The surface this nanobody covers is mostly helical: a patch of hydrophobic side chains bordered by arginines, lysines and histidines, with a strand and some loops alongside. It belongs to a GIY-YIG nuclease family protein from Xanthomonadaceae.

The target sequence: MSTKLSTLRESPITVYVLELQDGCYYVGQSCKFRERIYQHFTNKGSAWTRLHPPVKVICAKTVKTRDWKVAERIENRLTIFLMRHHGWTRVRGGFWSNTCEISTARNLEHHNKHSVIESGKRSSLPTNSGGGV

The starting nanobody, 121 residues long: QVQLVESGGGLVQAGDSLRLSCAASGLTFSDAEMGWFRQAPGREREFVASINWLDLTFYGTDSVKGRFAISRDNAKNTMYLQMNSLKPEDTAVYYCAAEDEEGDDDGYSYWGQGTQVTVSS

Predicted starting complex, target first:
Amino acid sequence: MSTKLSTLRESPITVYVLELQDGCYYVGQSCKFRERIYQHFTNKGSAWTRLHPPVKVICAKTVKTRDWKVAERIENRLTIFLMRHHGWTRVRGGFWSNTCEISTARNLEHHNKHSVIESGKRSSLPTNSGGGV
Amino acid sequence: QVQLVESGGGLVQAGDSLRLSCAASGLTFSDAEMGWFRQAPGREREFVASINWLDLTFYGTDSVKGRFAISRDNAKNTMYLQMNSLKPEDTAVYYCAAEDEEGDDDGYSYWGQGTQVTVSS
Repeated sequence: MSTKLSTLRESPITVYVLELQDGCYYVGQSCKFRERIYQHFTNKGSAWTRLHPPVKVICAKTVKTRDWKVAERIENRLTIFLMRHHGWTRVRGGFWSNTCEISTARNLEHHNKHSVIESGKRSSLPTNSGGGV
Repeated sequence: QVQLVESGGGLVQAGDSLRLSCAASGLTFSDAEMGWFRQAPGREREFVASINWLDLTFYGTDSVKGRFAISRDNAKNTMYLQMNSLKPEDTAVYYCAAEDEEGDDDGYSYWGQGTQVTVSS
């Protein structure tokens, strides 16, 4: 695998999931994880976590490489996983960080995530309290 | 080539337990999202449970929640479904499935052949 020098970070990258108020979730990445979490919890995070204040960090994983493009792929994959199970309207992260539902749906279509959009037409989550979130 | 093989199905009485296994090869198991689905005759295939590479788990319906438990063992490249307090309504062919680790969203890309679970009243 070829890794471009311009994508390497100087410190380890953490991919993480926040449980938010209103049954919402946020997926992010940071090479300054503790500072970034503090920002989210003090209303200085993303637009999504300001709309839906965070409740807790439900998982975090340090990526085995410092290549932020690898971390981005993991972040996107995790975002899609959560969207599939919680409904895409309640989850933001990675390529789908825009709070606007129309923009998010179009970006999901652009990335060939049609099955995620179809499952979200009805808010019938497989299990809300039994999952590991 | 990815291969998923289910085992552990059988005929049991209502109230019994069964543990299904799904042995996986040809994929990086520790990085996979995997799941269980089931299909009864004349019905659409139904999502039962899933587990991802961070051990986050989800369950399909309230009827299986609290009775079924999904787990995995990376050392054995095997996913499990512990099914307790079985009911006749759980009678189905159970399939394991795995998502492509590259993050494609065409749903689960790999499927096993299925194992029959029959619960008699």

Every structure and every change in binding here is a computational prediction, unconfirmed by measurement. Residues are numbered sequentially along each chain, not by an antibody scheme. Mutations are always in the binder, in its three recognition loops (CDR1 to CDR3), and each step builds on the running best, initially the starting nanobody.

Problem: In CDR2, Leu54 rests against target Lys61 and Leu78, and Leu56 against target Phe81. In CDR3, Asp105 touches target Lys113 and hydrogen-bonds to Ser115 and Val116. Is Leu54Glu/Leu56Glu/Asp105Tyr likely to gain or lose affinity?

Solution: It is predicted to lose a great deal, and is dropped. The model finds no reliable pose. Putting two charges against hydrophobic surface is a plausible cause, though this step cannot separate the mutations.

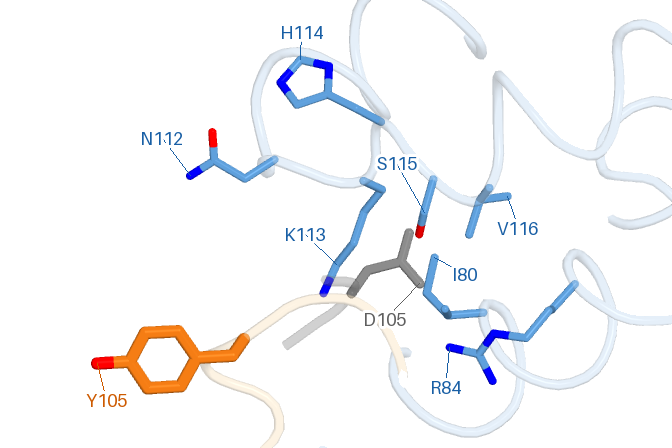
Asp105Tyr, overlaid on the earlier pose near target Lys113, Ser115 and Val116, with the old side chain gray, the new one orange and target residues blue. In every panel, a dashed line is a polar contact in that particular model; only those that persist from model to model count as bonds in the text.

Problem: Glu33 in CDR1 lies against target Phe81 and forms a salt bridge with Arg84. Does Glu33Met do anything to binding?

Solution: Yes, it weakens predicted binding, so Glu33 stays. No convincing complex emerges. Methionine offers similar reach without the charge, which suggests that the pairing with target Arg84 matters.

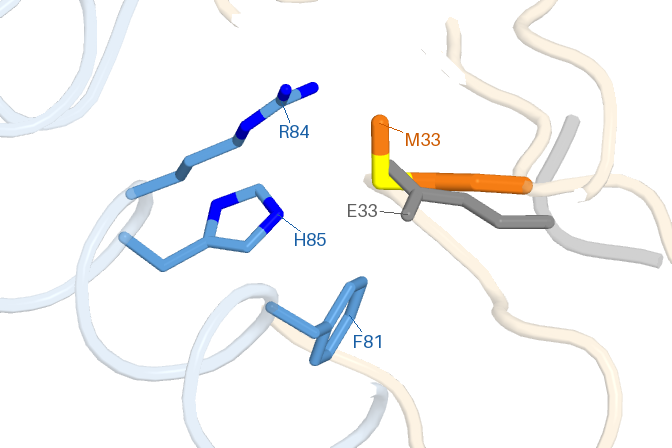
Glu33Met beside target Phe81, Arg84 and His85.

Problem: Phe58 in CDR2 contacts target Phe81, His85 and His86, while Asp106 in CDR3 only grazes target Ser115. True or false: Phe58Met/Asp106Ser and the running best bind about equally?

Solution: False; the variant is predicted to bind better and becomes the running best. Met58 keeps the same partners, and Ser106 brushes target Ser115, Pro126 and Thr127. Flexible methionine may fit among the rings more comfortably, but the contacts do not reveal which mutation helps.

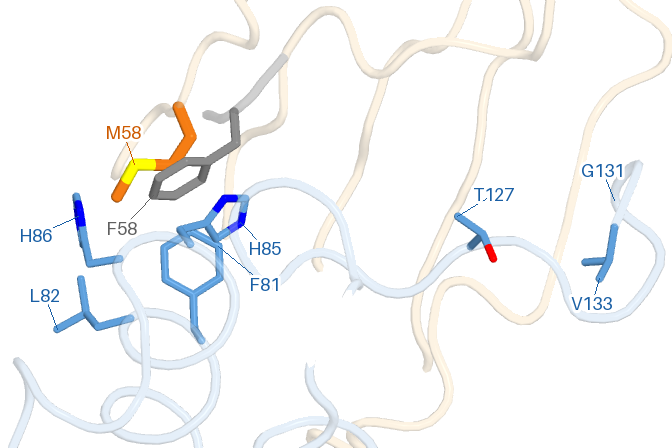
Phe58Met among target Phe81, Leu82, His85 and His86.

Problem: Trp53 in CDR2 leans on target Arg77 and Leu78. Is the binder improved by Trp53Asp?

Solution: It appears not; predicted binding worsens sharply, and Trp53 stays. The variant cannot be placed with confidence. An acid near an arginine sounds attractive, but this site probably needs a broad ring to cover the nonpolar parts of the helix.

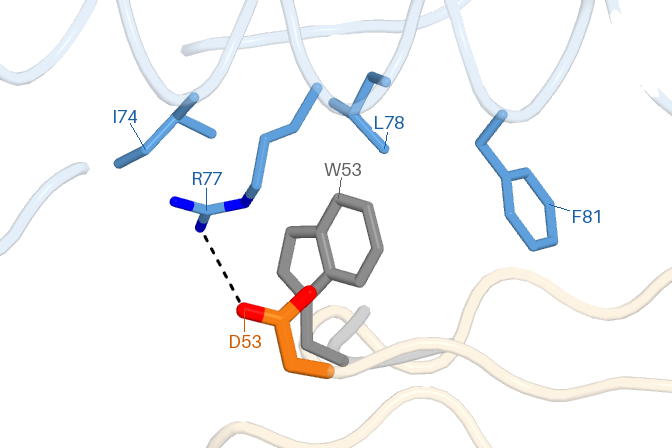
Trp53Asp near target Ile74, Arg77 and Leu78.

Problem: Asn52 in CDR2 sits against target Phe81. Should Asn52Glu go into the affinity-maturation round?

Solution: No; it seems to undermine modelled binding. Glu52 reaches target Leu78 as well as Phe81, and the pose shifts. Binder Trp53 picks up target Val15, Lys61 and Val63, but binder Glu33 leaves target Phe81, and binder Phe47 and Ser50 lose target His85. The longer, charged side chain may nudge the nanobody out of a better seat.

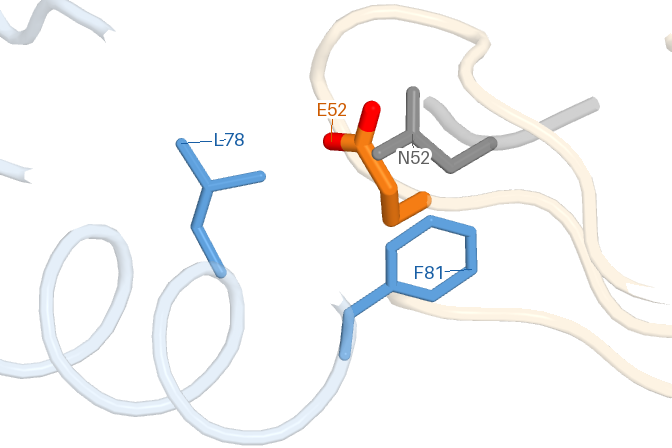
Asn52Glu next to target Leu78 and Phe81.

Problem: Binder Glu33 and Asn52 both touch target Phe81, with Glu33 also paired to target Arg84. Binder Ser106 skims target Ser115, Pro126 and Thr127. In the model, does Glu33Thr/Asn52Met/Ser106Ile tighten or loosen the complex?

Solution: It loosens the modelled complex greatly and is discarded. No dependable pose remains. Losing the salt bridge could contribute, as with Glu33Met, but the other mutations may share the blame.

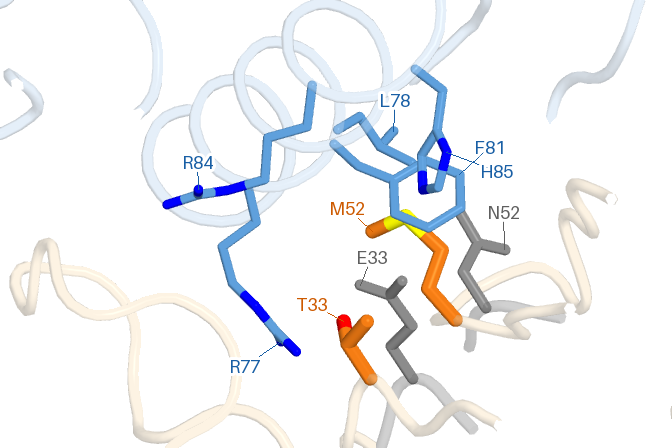
Glu33Thr and Asn52Met around target Phe81, Arg84 and His85.

Problem: In CDR3, Asp100 just reaches target Arg77, and Gly103 has no consistent partner. Is Asp100Arg/Gly103Leu likely to gain or lose affinity?

Solution: A loss is predicted, so neither is kept. Arg100 and Leu103 make backbone hydrogen bonds to target Arg77 and Lys113 respectively, and Leu103 meets target Arg84. The pose shifts, however, and binder Glu99 loses its salt bridge to that arginine. Extra positive charge facing a basic surface, or the loss of glycine's flexibility, could outweigh the new contacts.

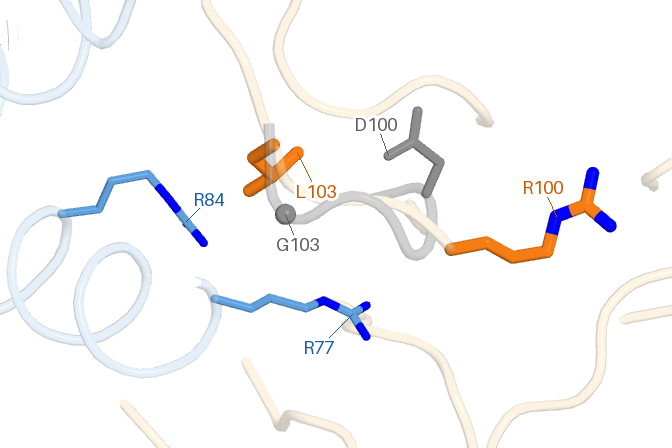
Asp100Arg and Gly103Leu with target Arg77 and Arg84.

Problem: Leu54 nestles against target Cys59, Lys61 and Leu78. True or false: Leu54Glu and the running best bind about equally?

Solution: False; predicted binding is far worse, and Leu54 stays. There is no trustworthy pose. Despite the nearby lysine, this spot seems to call for nonpolar packing, and glutamate is costly to strip of water. This mutation alone could account for the first step's result.

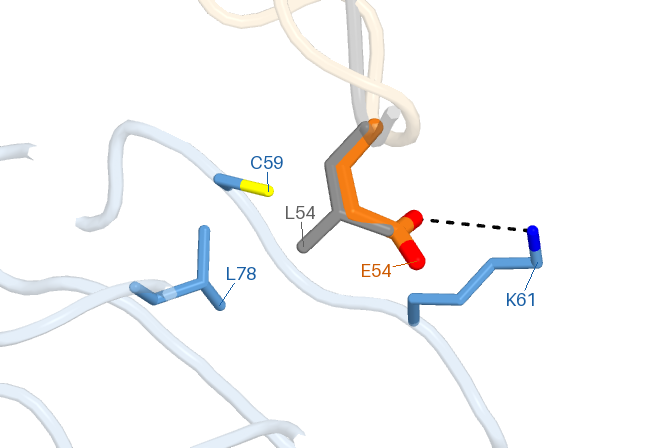
Leu54Glu facing target Cys59, Lys61 and Leu78.

Problem: Glu99 in CDR3 forms a salt bridge with target Arg84. Is the binder improved by Glu99Ile?

Solution: It appears so; predicted binding improves, making this the running best. Ile99 hardly touches target Arg84, but the pose shifts. Binder Glu33 gains a hydrogen bond to target His85 and binder Asp104 a salt bridge to target Arg77, while binder Trp53 leaves target Leu78. The benefit may come from this resettling, with Glu33 already supplying the acid that target Arg84 needs.

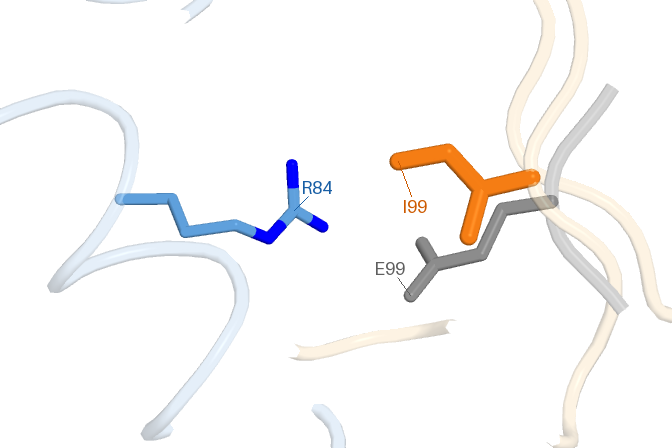
Glu99Ile beside target Arg84.

Problem: Leu56 touches target Cys59 and Phe81. Binder Glu102 has no lasting contact, and Asp105 makes a salt bridge to target Lys113 and a backbone hydrogen bond to Ser115. Should Leu56Ile/Glu102Lys/Asp105Ser go into affinity maturation?

Solution: It is optional; predicted binding seems unaffected, and the running best stands. Ile56 adds target Leu78, Lys102 remains unengaged, and Ser105 still touches target Lys113 but loses both polar links. Gains and losses may be cancelling.

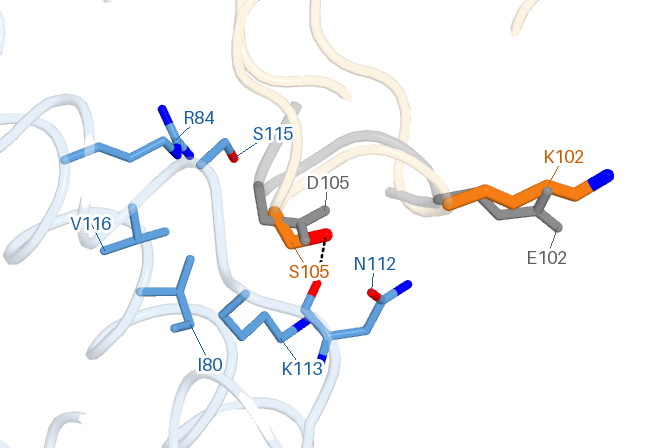
Glu102Lys and Asp105Ser, with target Arg84, Lys113 and Ser115.

Problem: Trp53 now rests only on target Arg77. Does Trp53Phe tighten or loosen the modelled complex?

Solution: Neither; computed binding is about the same, and the running best is retained. Phe53 covers target Ile74 and Arg77. Binder Asp31 gains a salt bridge to that arginine as binder Asp104 loses its own. Set beside Trp53Asp, this suggests that a ring matters here, and that a smaller one suffices.

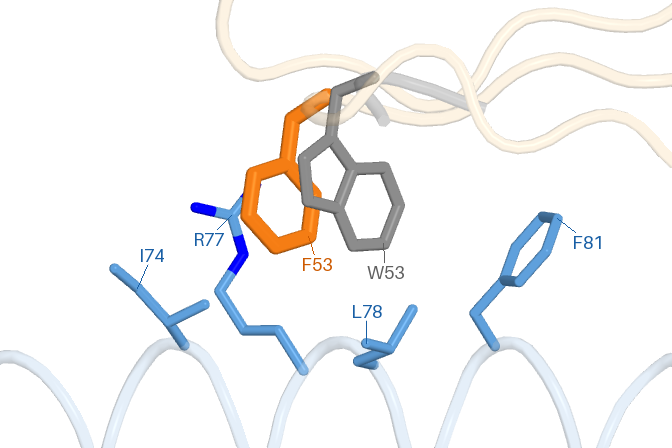
Trp53Phe near target Ile74, Arg77 and Leu78.

Problem: Asp105 pairs with target Lys113 and has a backbone hydrogen bond to Ser115. Is Asp105Ser alone likely to gain or lose affinity?

Solution: It is expected to lose affinity, so Asp105 stays. Ser105 keeps no stable contact, and the pose shifts, reshuffling the binder's acids around target Arg77. Aspartate probably helps tether CDR3. The neutral result of Leu56Ile/Glu102Lys/Asp105Ser hints that one or both companion mutations made up for this loss.

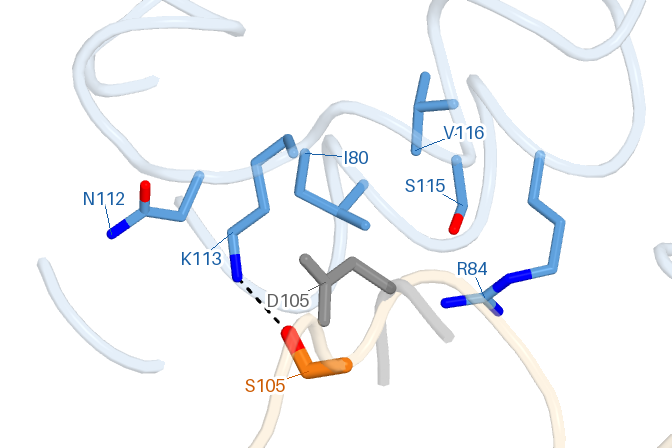
Asp105Ser by target Lys113, Ser115 and Val116.

Problem: Asp31 in CDR1 makes a backbone hydrogen bond to target Arg77, and binder Asp105 holds target Lys113 and Ser115. Does Asp31Trp/Asp105Ile do anything to binding?

Solution: Yes, it severely weakens predicted binding and is rejected. The nanobody docks differently, with Trp31 on target Lys61, Thr62, Val63 and Ile74, and Ile105 on target Asn76, Arg77, Trp96, His111 and Lys113. Trading two acids for hydrophobic groups may spoil the charge match behind the earlier pose. A long list of new neighbors need not mean a better interface.

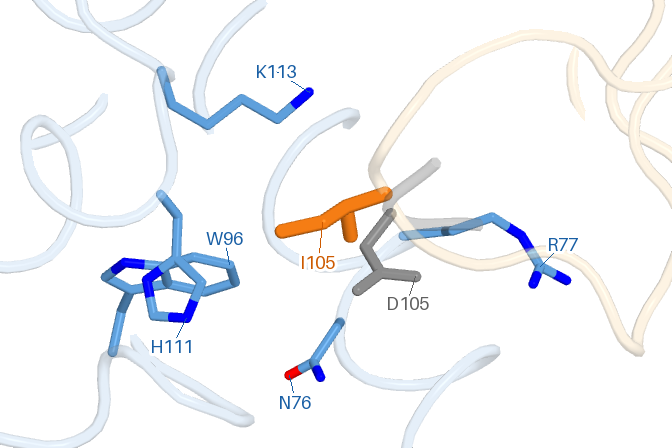
Asp105Ile near target Arg77, Trp96 and Lys113, with the old binder overlaid on the new pose.

Problem: Glu33 engages target Phe81, Arg84 and His85, while binder Leu54 meets target Lys61 and Leu78. True or false: Glu33Ile/Leu54Glu and the running best bind about equally?

Solution: False; the variant is computed to bind far worse and is set aside. It has no credible pose. Leu54Glu is very damaging alone, so we learn little about isoleucine at position 33.

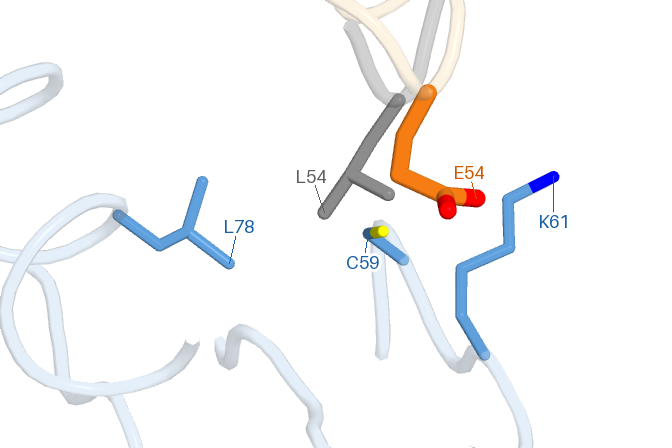
Leu54Glu, overlaid on the earlier pose, with target Cys59, Lys61 and Leu78.

Problem: Binder Glu33 and Asn52 share target Phe81, and the glutamate also bonds to target Arg84 and His85. Tyr108 in CDR3 has no regular partner. Is the binder improved by Glu33Gln/Asn52Asp/Tyr108Asp?

Solution: It appears not; predicted binding falls steeply, and none is kept. The model cannot settle on a complex. Glutamine preserves glutamate's shape but not its charge, which again fits a role for the salt bridge, although the two new aspartates could also hurt.

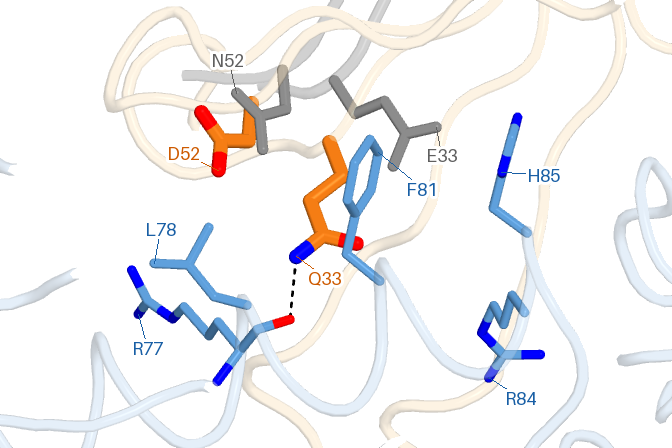
Glu33Gln and Asn52Asp around target Phe81, Arg84 and His85.

Problem: Leu54 contacts target Lys61 and Leu78, and Glu101 in CDR3 lies along target Arg77. Should Leu54Ile/Glu101Trp go into affinity maturation?

Solution: No; it seems to undermine modelled binding badly. Ile54 keeps the same neighbors and Trp101 adds target Ile80, but the pose shifts and binder Asp104 loses its links to target Arg77 and Arg84. A bulky ring replacing an acid may disturb CDR3, or isoleucine's branching may fit poorly; neither is tested alone.

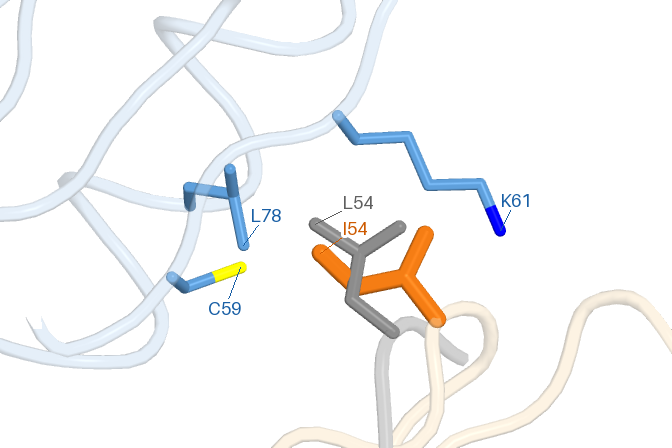
Leu54Ile against target Cys59, Lys61 and Leu78.

Problem: Trp53 touches target Arg77, binder Leu56 touches target Cys59 and Phe81, and binder Gly103 has no persistent contact. In the model, does Trp53Phe/Leu56Ile/Gly103Asn tighten or loosen the complex?

Solution: It tightens the modelled complex and becomes the running best. Phe53 adds target Ile74, Ile56 adds target Leu78, and Asn103 finds no steady partner. As the pose shifts, binder Asp31 replaces Asp104 in the salt bridge to target Arg77, binder Ile99 settles on target Arg84, and binder Gly107 hydrogen-bonds to target Ser115. Broader hydrophobic coverage may help, but Trp53Phe is neutral alone and no single mutation can take the credit.

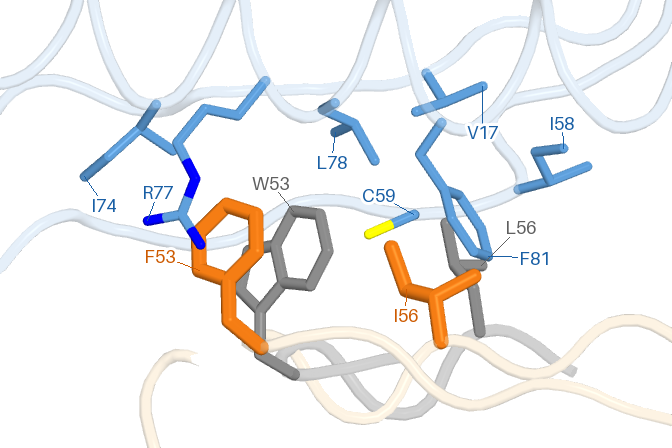
Trp53Phe and Leu56Ile with target Cys59, Ile74, Arg77, Leu78 and Phe81.

Problem: Phe53 covers target Ile74 and Arg77, and binder Asp105 now bonds backbone to backbone with target Ser115. Is Phe53Trp/Asp105Ser likely to gain or lose affinity?

Solution: The prediction is a loss, so the running best holds. Trp53 trades target Ile74 for Leu78, while Ser105 keeps the backbone bond and adds target Asn112. The pose shifts, and target Leu125 exchanges binder Phe47 and Tyr108 for Tyr95. The earlier single mutations point toward Asp105Ser as the cause, though they come from a different background.

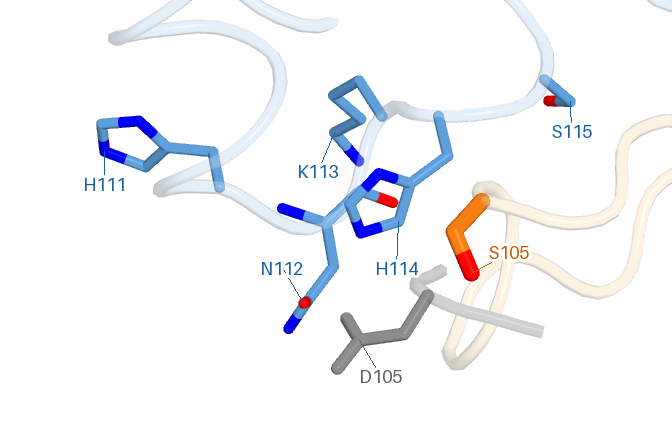
Asp105Ser beside target Asn112, Lys113 and Ser115.

The overall best carries Trp53Phe/Leu56Ile/Phe58Met/Glu99Ile/Gly103Asn/Asp106Ser. It is predicted to bind far better than the starting nanobody, with a confidently modelled interface.

Its sequence: QVQLVESGGGLVQAGDSLRLSCAASGLTFSDAEMGWFRQAPGREREFVASINFLDITMYGTDSVKGRFAISRDNAKNTMYLQMNSLKPEDTAVYYCAAIDEENDDSGYSYWGQGTQVTVSS

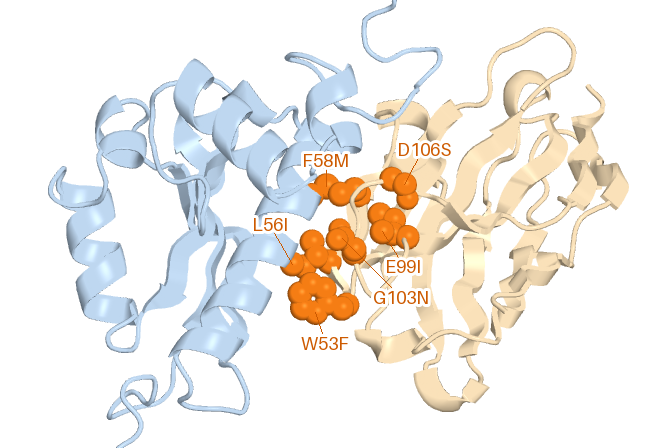
The whole final complex, with the target pale blue, the binder pale orange and side chains that differ from the start as orange spheres.

So what does this target want? The predictions favor a largely hydrophobic CDR2 over the helix bearing target Ile74, Leu78 and Phe81 and the strand beside it. That means an aromatic ring at binder position 53, leucine at 54, and nonpolar side chains such as isoleucine at 56 and methionine at 58. At 52, small, neutral asparagine fares better than glutamate.

Around that core, they favor well-placed acids: binder Glu33 for target Arg84 and His85, binder Asp105 beside target Lys113 and Ser115, and, less certainly, binder Asp31 for target Arg77. Not every salt bridge earns its place, since isoleucine beats glutamate at position 99. The binder's framework contributes too, with Phe37, Glu46 and Phe47 meeting the target loop from Leu125 to Asn128, although no step tests them.

Above all, the predictions argue against acids at binder positions 53 and 54, however inviting the target's nearby positive charges look, and against giving up the acids at 33 and 105.